# Mutating a helical minibinder against a Bacillus AraC family regulator

An exposed isoleucine stood at the center of the binding site on the target, an AraC family transcriptional regulator from Bacillus. Both helices of a 66-residue minibinder converged on it.

Target sequence: MNVNQVKQYSDIRIIEMLQYIQQCCEHITIQEMAEEFNLSQSYLSKYIARKLGKSFREIRQEIRLEKACEMLTGSNSQVDHIAAAVGYQNVEHFIRLFKKNYHLTPHQYRLKNR

Starting binder sequence: DEEDESLGGFSRETLRLIARILRERFRRFVRRAREAGVSRRQFFRKLRHFIRSDALWLRRVIIALQ

Modelled complex:
């Protein structure tokens, strides 16, 4: 396997991982990711941090909040339903986290981006 | 030699994978909208959000491949 083949394989693998997190963000864990890609959790954690500059939990959080934004502006679903749908059981925690990242509550975001 | 990296350092196989994923995401989006029977106004509202989601996904791919 030459250098170009190794780079191509590595590039393909991280793209597949990103798509997998996107599809399963509401329930995906580092353990499930490790099993899916046949890697140790320790290796996978380091690999994601190296490739993306952020931890698995940080990437998952970003994707969950982006999906919440889509639901807030693309539907009339209640905020507690949206929180659960993107993987947060505690709606008050979700509201704080959303506001921290978007500088608006979920309700305010919906009204502004309708 | 990395100086002649095609199209921003991406191999042809990598670009095909990205294109395939984007195409499948769009096909799924259209299928879901068609099955839901959305109005024209609802469709364009959902399309706007879909495009933003694709852009964010692509940004992560670009970071990961640098």
């Amino acid at each position: 396997m030459n250098v170009n083949q190794v780079k191509q394989y590595s590039d393909i693998r991280i793209i597949e991982m990103l798509q997998y997190i996107q599809q399963c963000c509401e329930h995906i864990t580092i353990q499930e990711m490790a099993e899916e890609f046949n890697l140790s959790q320790s290796y996978l954690s380091k690999y994601i941090a190296r490739k993306l500059g952020k931890s698995f939990r940080e990437i998952r959080q970003e994707i969950r909040l982006e999906k919440a934004c889509e639901m807030l502006t693309g539907s009339n679903s209640q905020v507690d339903h949206i929180a659960a749908a993107v993987g947060y059981q505690n709606v008050e925690h979700f509201i704080r986290l959303f506001k921290k990242n978007y500088h608006l509550t979920p309700h305010q975001y919906r009204l502004k981006n309708r | 030699d990395e100086e002649d990296e095609s199209l921003g350092g991406f191999s042809r196989e990598t670009l095909r994978l990205i294109a395939r994923i984007l195409r499948e995401r769009f096909r799924r989006f259209v299928r879901r909208a068609r099955e839901a029977g959305v109005s024209r106004r609802q469709f364009f509202r959902k399309l706007r959000h879909f495009i933003r989601s694709d852009a964010l996904w692509l940004r992560r791919v670009i970071i990961a491949l640098q």

All structures and outcomes described here came from computational prediction, and none was confirmed by experiment.

That isoleucine, target Ile15, met binder Leu17 and Ile18 from the first helix and Trp57, Val61 and Leu65 from the second. Nearby, binder Arg60 formed salt bridges with target Glu62 and Glu66. Each new design was made from, and compared with, the best design so far.

## E13K, R25I and A64R

E13K, R25I and A64R were computed to be strongly unfavorable, leaving no reliable pose. Binder Glu13 had rested against target Gln8, Arg25 had grazed target Gln19, and Ala64 had packed against target Ile14. A long, charged arginine may have fitted poorly in alanine's place.

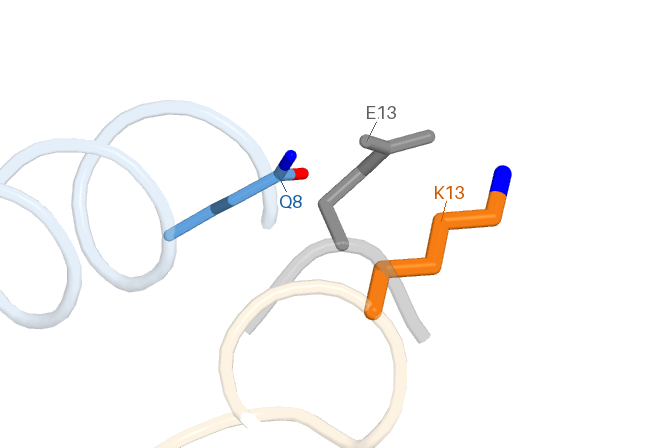
E13K near target Gln8, overlaid on the earlier pose, with the old side chain gray, the new one orange and target residues blue. Throughout, dashed lines are the polar contacts of just the one model drawn; the text counts only contacts that most of the models share.

## E5L, I21Q and R28T

The design carrying E5L, I21Q and R28T was predicted to bind more weakly. Binder Ile21 had packed against target Gln19, which glutamine only brushed, suggesting a looser fit. Thr28 lost a marginal contact with target Gln23, while loop position 5 remained unengaged.

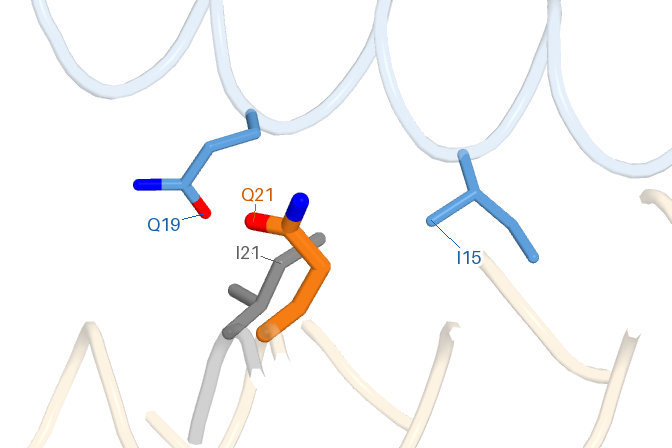
I21Q beside target Ile15 and Gln19.

## E2F, L56Q and R60F

Together, E2F, L56Q and R60F were expected to reduce affinity sharply. The binder adopted a different pose, with Phe60 against target Val6, Gln56 away from target Glu66, and position 2 still free. Phenylalanine cannot reproduce arginine's salt bridges, which plausibly contributed to the shift.

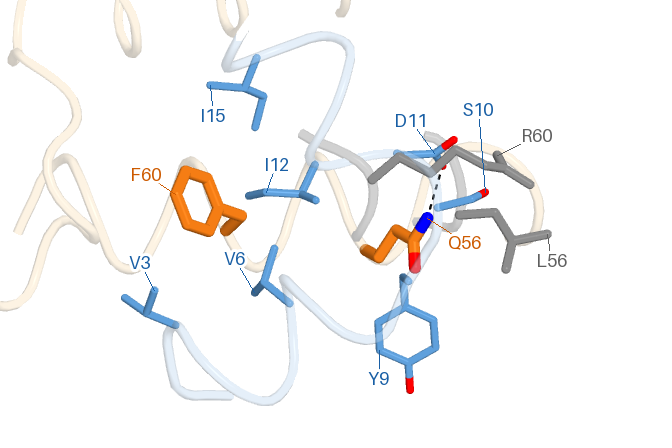
R60F and L56Q near target Val6 and Tyr9, with the old binder overlaid on the new pose.

## A19G, H49N and L56N

A19G, H49N and L56N were predicted to improve binding and were carried forward. Binder His49 had hydrogen-bonded to target Thr73; the smaller asparagine instead packed against target Glu70 and bonded to its backbone. Asn56 stayed against target Glu66, which gained a salt bridge from binder Arg59. Position 19 made no steady contact, so the new polar interactions offered the likelier explanation.

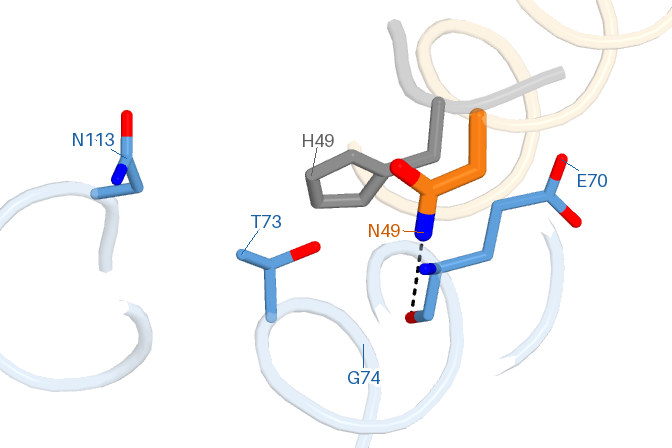
H49N among target Glu70, Thr73, Gly74 and Asn113.

## R28D, N49K and L65D

With R28D, N49K and L65D, the design greatly underperformed in silico and could not be placed confidently. Binder Arg28 had been peripheral, but Asn49 had bonded to target Glu70, and Leu65 had covered target Asp11 and Ile15. Asp65 probably set like charges together while removing nonpolar surface.

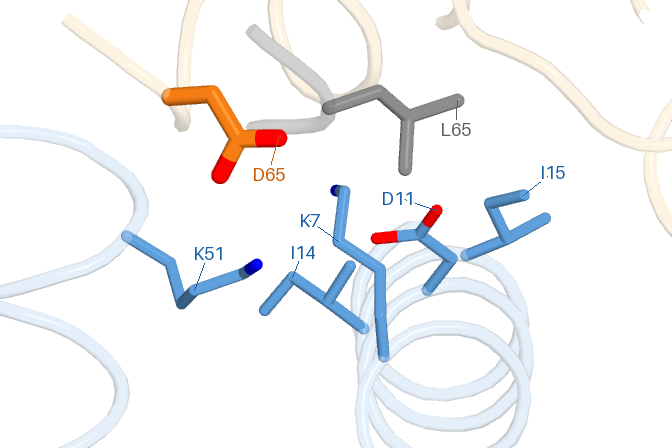
L65D near target Asp11, Ile14 and Ile15, overlaid on the earlier pose.

## N49H, S53T and W57T

N49H, S53T and W57T were predicted to impair binding severely, and no dependable pose emerged. Binder Trp57 had spanned target Ile15, Leu18 and Gln19, beyond threonine's reach. Its loss seemed the likeliest cause, since His49 had been accommodated earlier and Ser53 made only light contact.

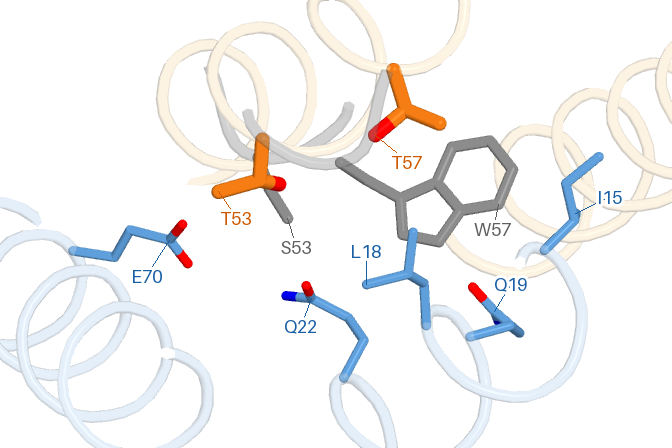
W57T and S53T near target Ile15, Gln19 and Glu70, overlaid on the earlier pose.

## T14L, R25N and W57F

Combining T14L, R25N and W57F was computed to be highly unfavorable, leaving the pose uncertain. Binder Thr14 and Arg25 had only skimmed the target. Phenylalanine remained aromatic but lacked the indole nitrogen that bonded to target Gln19, a possible reason for the decline.

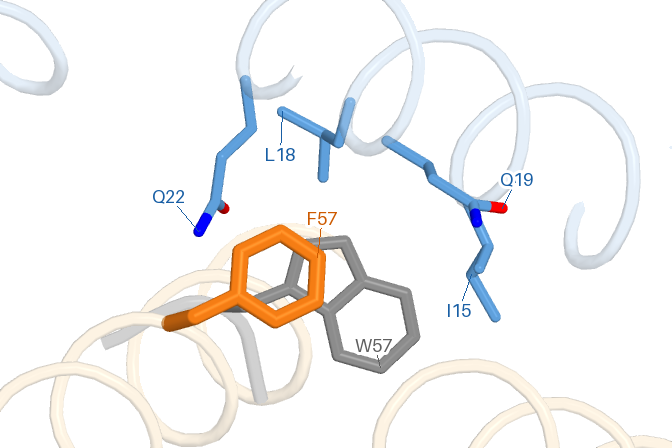
W57F with target Ile15, Leu18, Gln19 and Gln22.

## S53F, A64L and L65H

The S53F, A64L and L65H design was predicted to bind far more weakly. Phe53 gained packing against target Gln22, Glu66 and Lys67, and Leu64 reached target Ile15. However, His65 lost leucine's packing, and binder Trp57 lost its hydrogen bond to target Gln19. The added bulk may have unseated the helix.

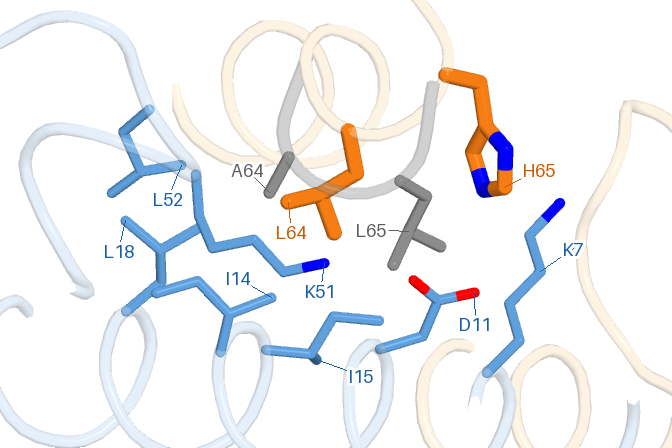
A64L and L65H near target Asp11, Ile14 and Ile15.

## S53A, R60Y and A64M

S53A, R60Y and A64M were expected to reduce affinity greatly. Ala53 packed against target Glu70, and Met64 reached target Leu18, Leu52 and Ile59, while binder Ile63 lost its contact with that leucine at position 52. Tyr60 kept arginine's packing but replaced its salt bridges with a hydrogen bond to target Glu62. New packing apparently could not offset these losses.

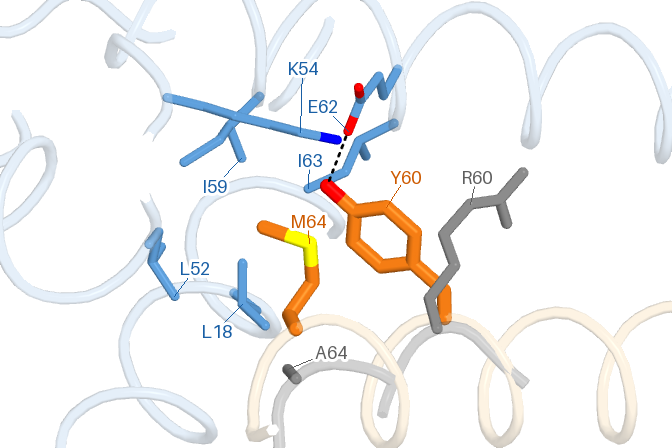
R60Y and A64M near target Leu18, Leu52 and Glu62, with the old binder overlaid on the new pose.

## G9Q, R25L and I63L

The combination of G9Q, R25L and I63L underperformed badly in silico, yielding no trustworthy pose. Binder Gly9 and Arg25 had made only glancing contacts, and Ile63, against target Leu52, was replaced conservatively. The contacts did not explain so large an effect.

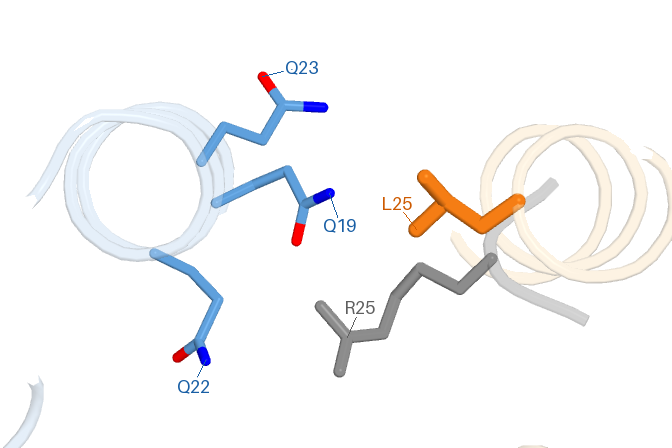
R25L near target Gln19, Gln22 and Gln23, overlaid on the earlier pose.

## R25Q, R45F and L65Y

R25Q, R45F and L65Y were computed to be very unfavorable, with no well-defined pose. Both binder arginines had been marginal, whereas Leu65 had lain against target Asp11 and Ile15. Tyrosine may have been too large or polar there.

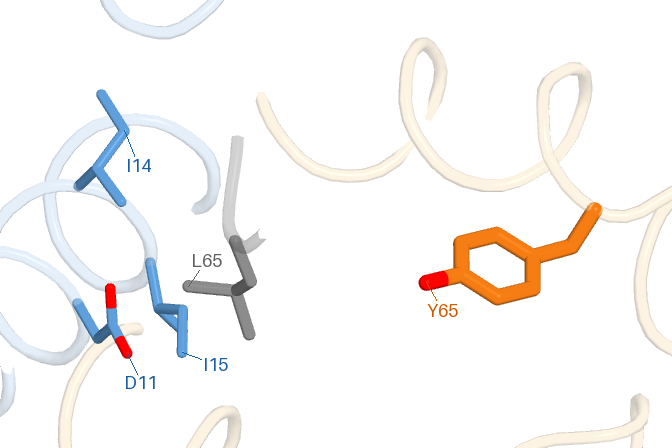
L65Y near target Asp11, Ile14 and Ile15, overlaid on the earlier pose.

## G9T, N56S and V61L

G9T, N56S and V61L were predicted to impair binding greatly. Position 9 still grazed target Lys7, but Ser56 scarcely reached target Glu66, and binder Arg59 lost its salt bridge. Leu61 retained contact with target Ile15 while binder Trp57 lost it, suggesting that leucine crowded its neighbor.

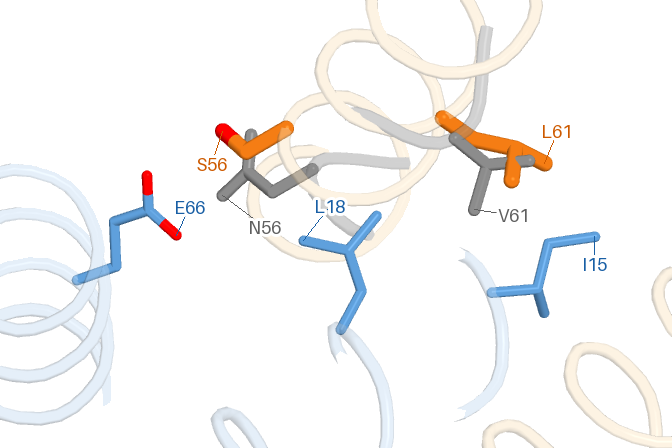
V61L and N56S with target Ile15, Leu18 and Glu66.

## L17A, I18R and R59A

With L17A, I18R and R59A, the design was predicted to bind much more weakly, and its placement was unresolved. Binder Leu17 and Ile18 had covered target Ile15, so shortening one and charging the other probably disrupted that hydrophobic cluster. Ala59 also could not pair with target Glu66.

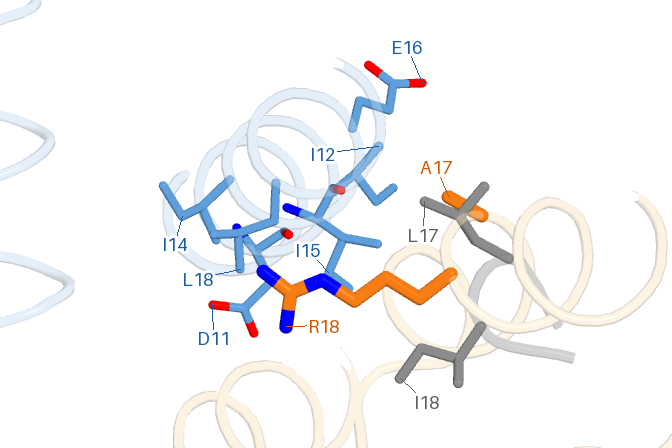
L17A and I18R near target Ile12 and Ile15, overlaid on the earlier pose.

## R25N, N56L and I63V

R25N, N56L and I63V were expected to enhance affinity and were retained. Asn25 hydrogen-bonded to target Gln19, which arginine had only brushed. The restored Leu56 packed against target Glu66, although binder Arg59 lost its salt bridge. Val63 kept contact with target Leu52, and binder Ala64 now joined it, perhaps because the smaller valine allowed a closer approach.

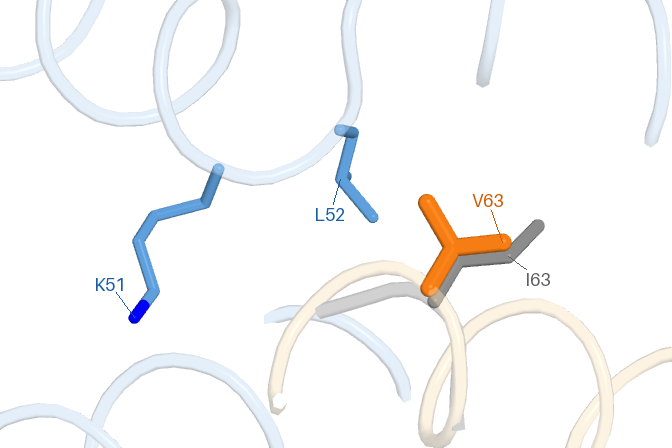
I63V beside target Lys51 and Leu52.

## E13R, T14N and V61A

E13R, T14N and V61A were computed to be unfavorable. Arg13 kept a hydrogen bond to target Gln8 but lost its packing. Asn14 gained contact with target Ile15, whereas Ala61 no longer reached it, and binder Ala64 left target Leu52. Alanine probably underfilled valine's space.

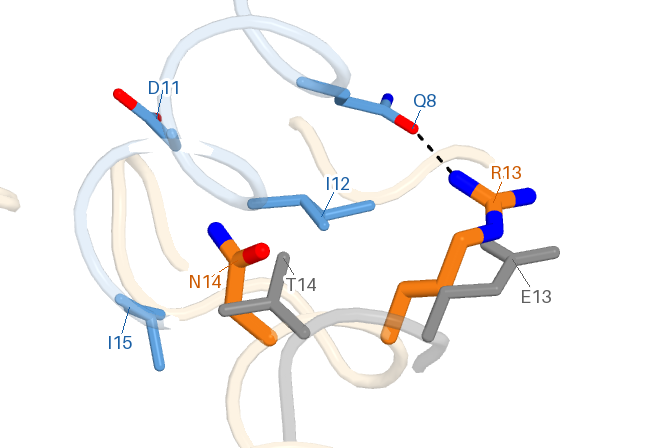
T14N and E13R with target Gln8, Asp11, Ile12 and Ile15.

## R28H, R45Q and N49R

The design bearing R28H, R45Q and N49R underperformed in silico. His28 made no steady contact, and Gln45 lost packing against target Thr73. Arg49 left target Glu70 for the Thr73 backbone and Gly74, while binder Arg48 lost its bond to target Asn113. This polar edge appeared to loosen.

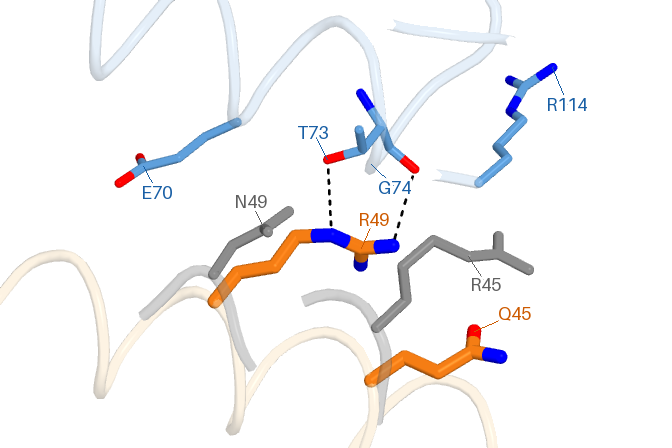
N49R and R45Q with target Glu70, Thr73, Gly74 and Arg114.

## The resulting design and the target's preferences

The best design overall carried A19G, R25N, H49N and I63V and was predicted to bind far more tightly than the starting binder, with a confidently modelled interface.

Final binder sequence: DEEDESLGGFSRETLRLIGRILRENFRRFVRRAREAGVSRRQFFRKLRNFIRSDALWLRRVIVALQ

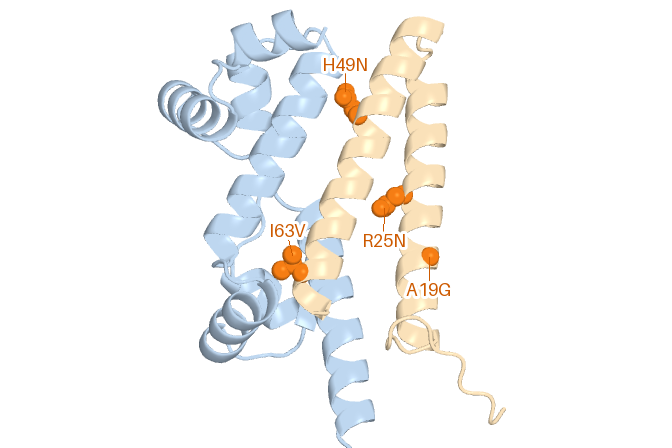
The final complex, with the target pale blue, the binder pale orange and side chains differing from the start as orange spheres.

Because mutations came in groups, individual preferences remained inferences. The predictions favored nonpolar cover for target Ile15 from binder Leu17, Ile18, Trp57, Val61 and Leu65, with the tryptophan also bonding to target Gln19. They favored arginine at binder position 60, opposite target Glu62 and Glu66, and compact Val63 and Ala64 against target Leu52. At the edges, short amides suited binder positions 25 and 49, hydrogen-bonding to target Gln19 and to target Glu70 and Thr73, respectively.

The predictions disfavored designs that put charge into the hydrophobic cluster, replaced binder Trp57, Arg60 or Leu65, enlarged Ala64, or made Val61 larger or smaller.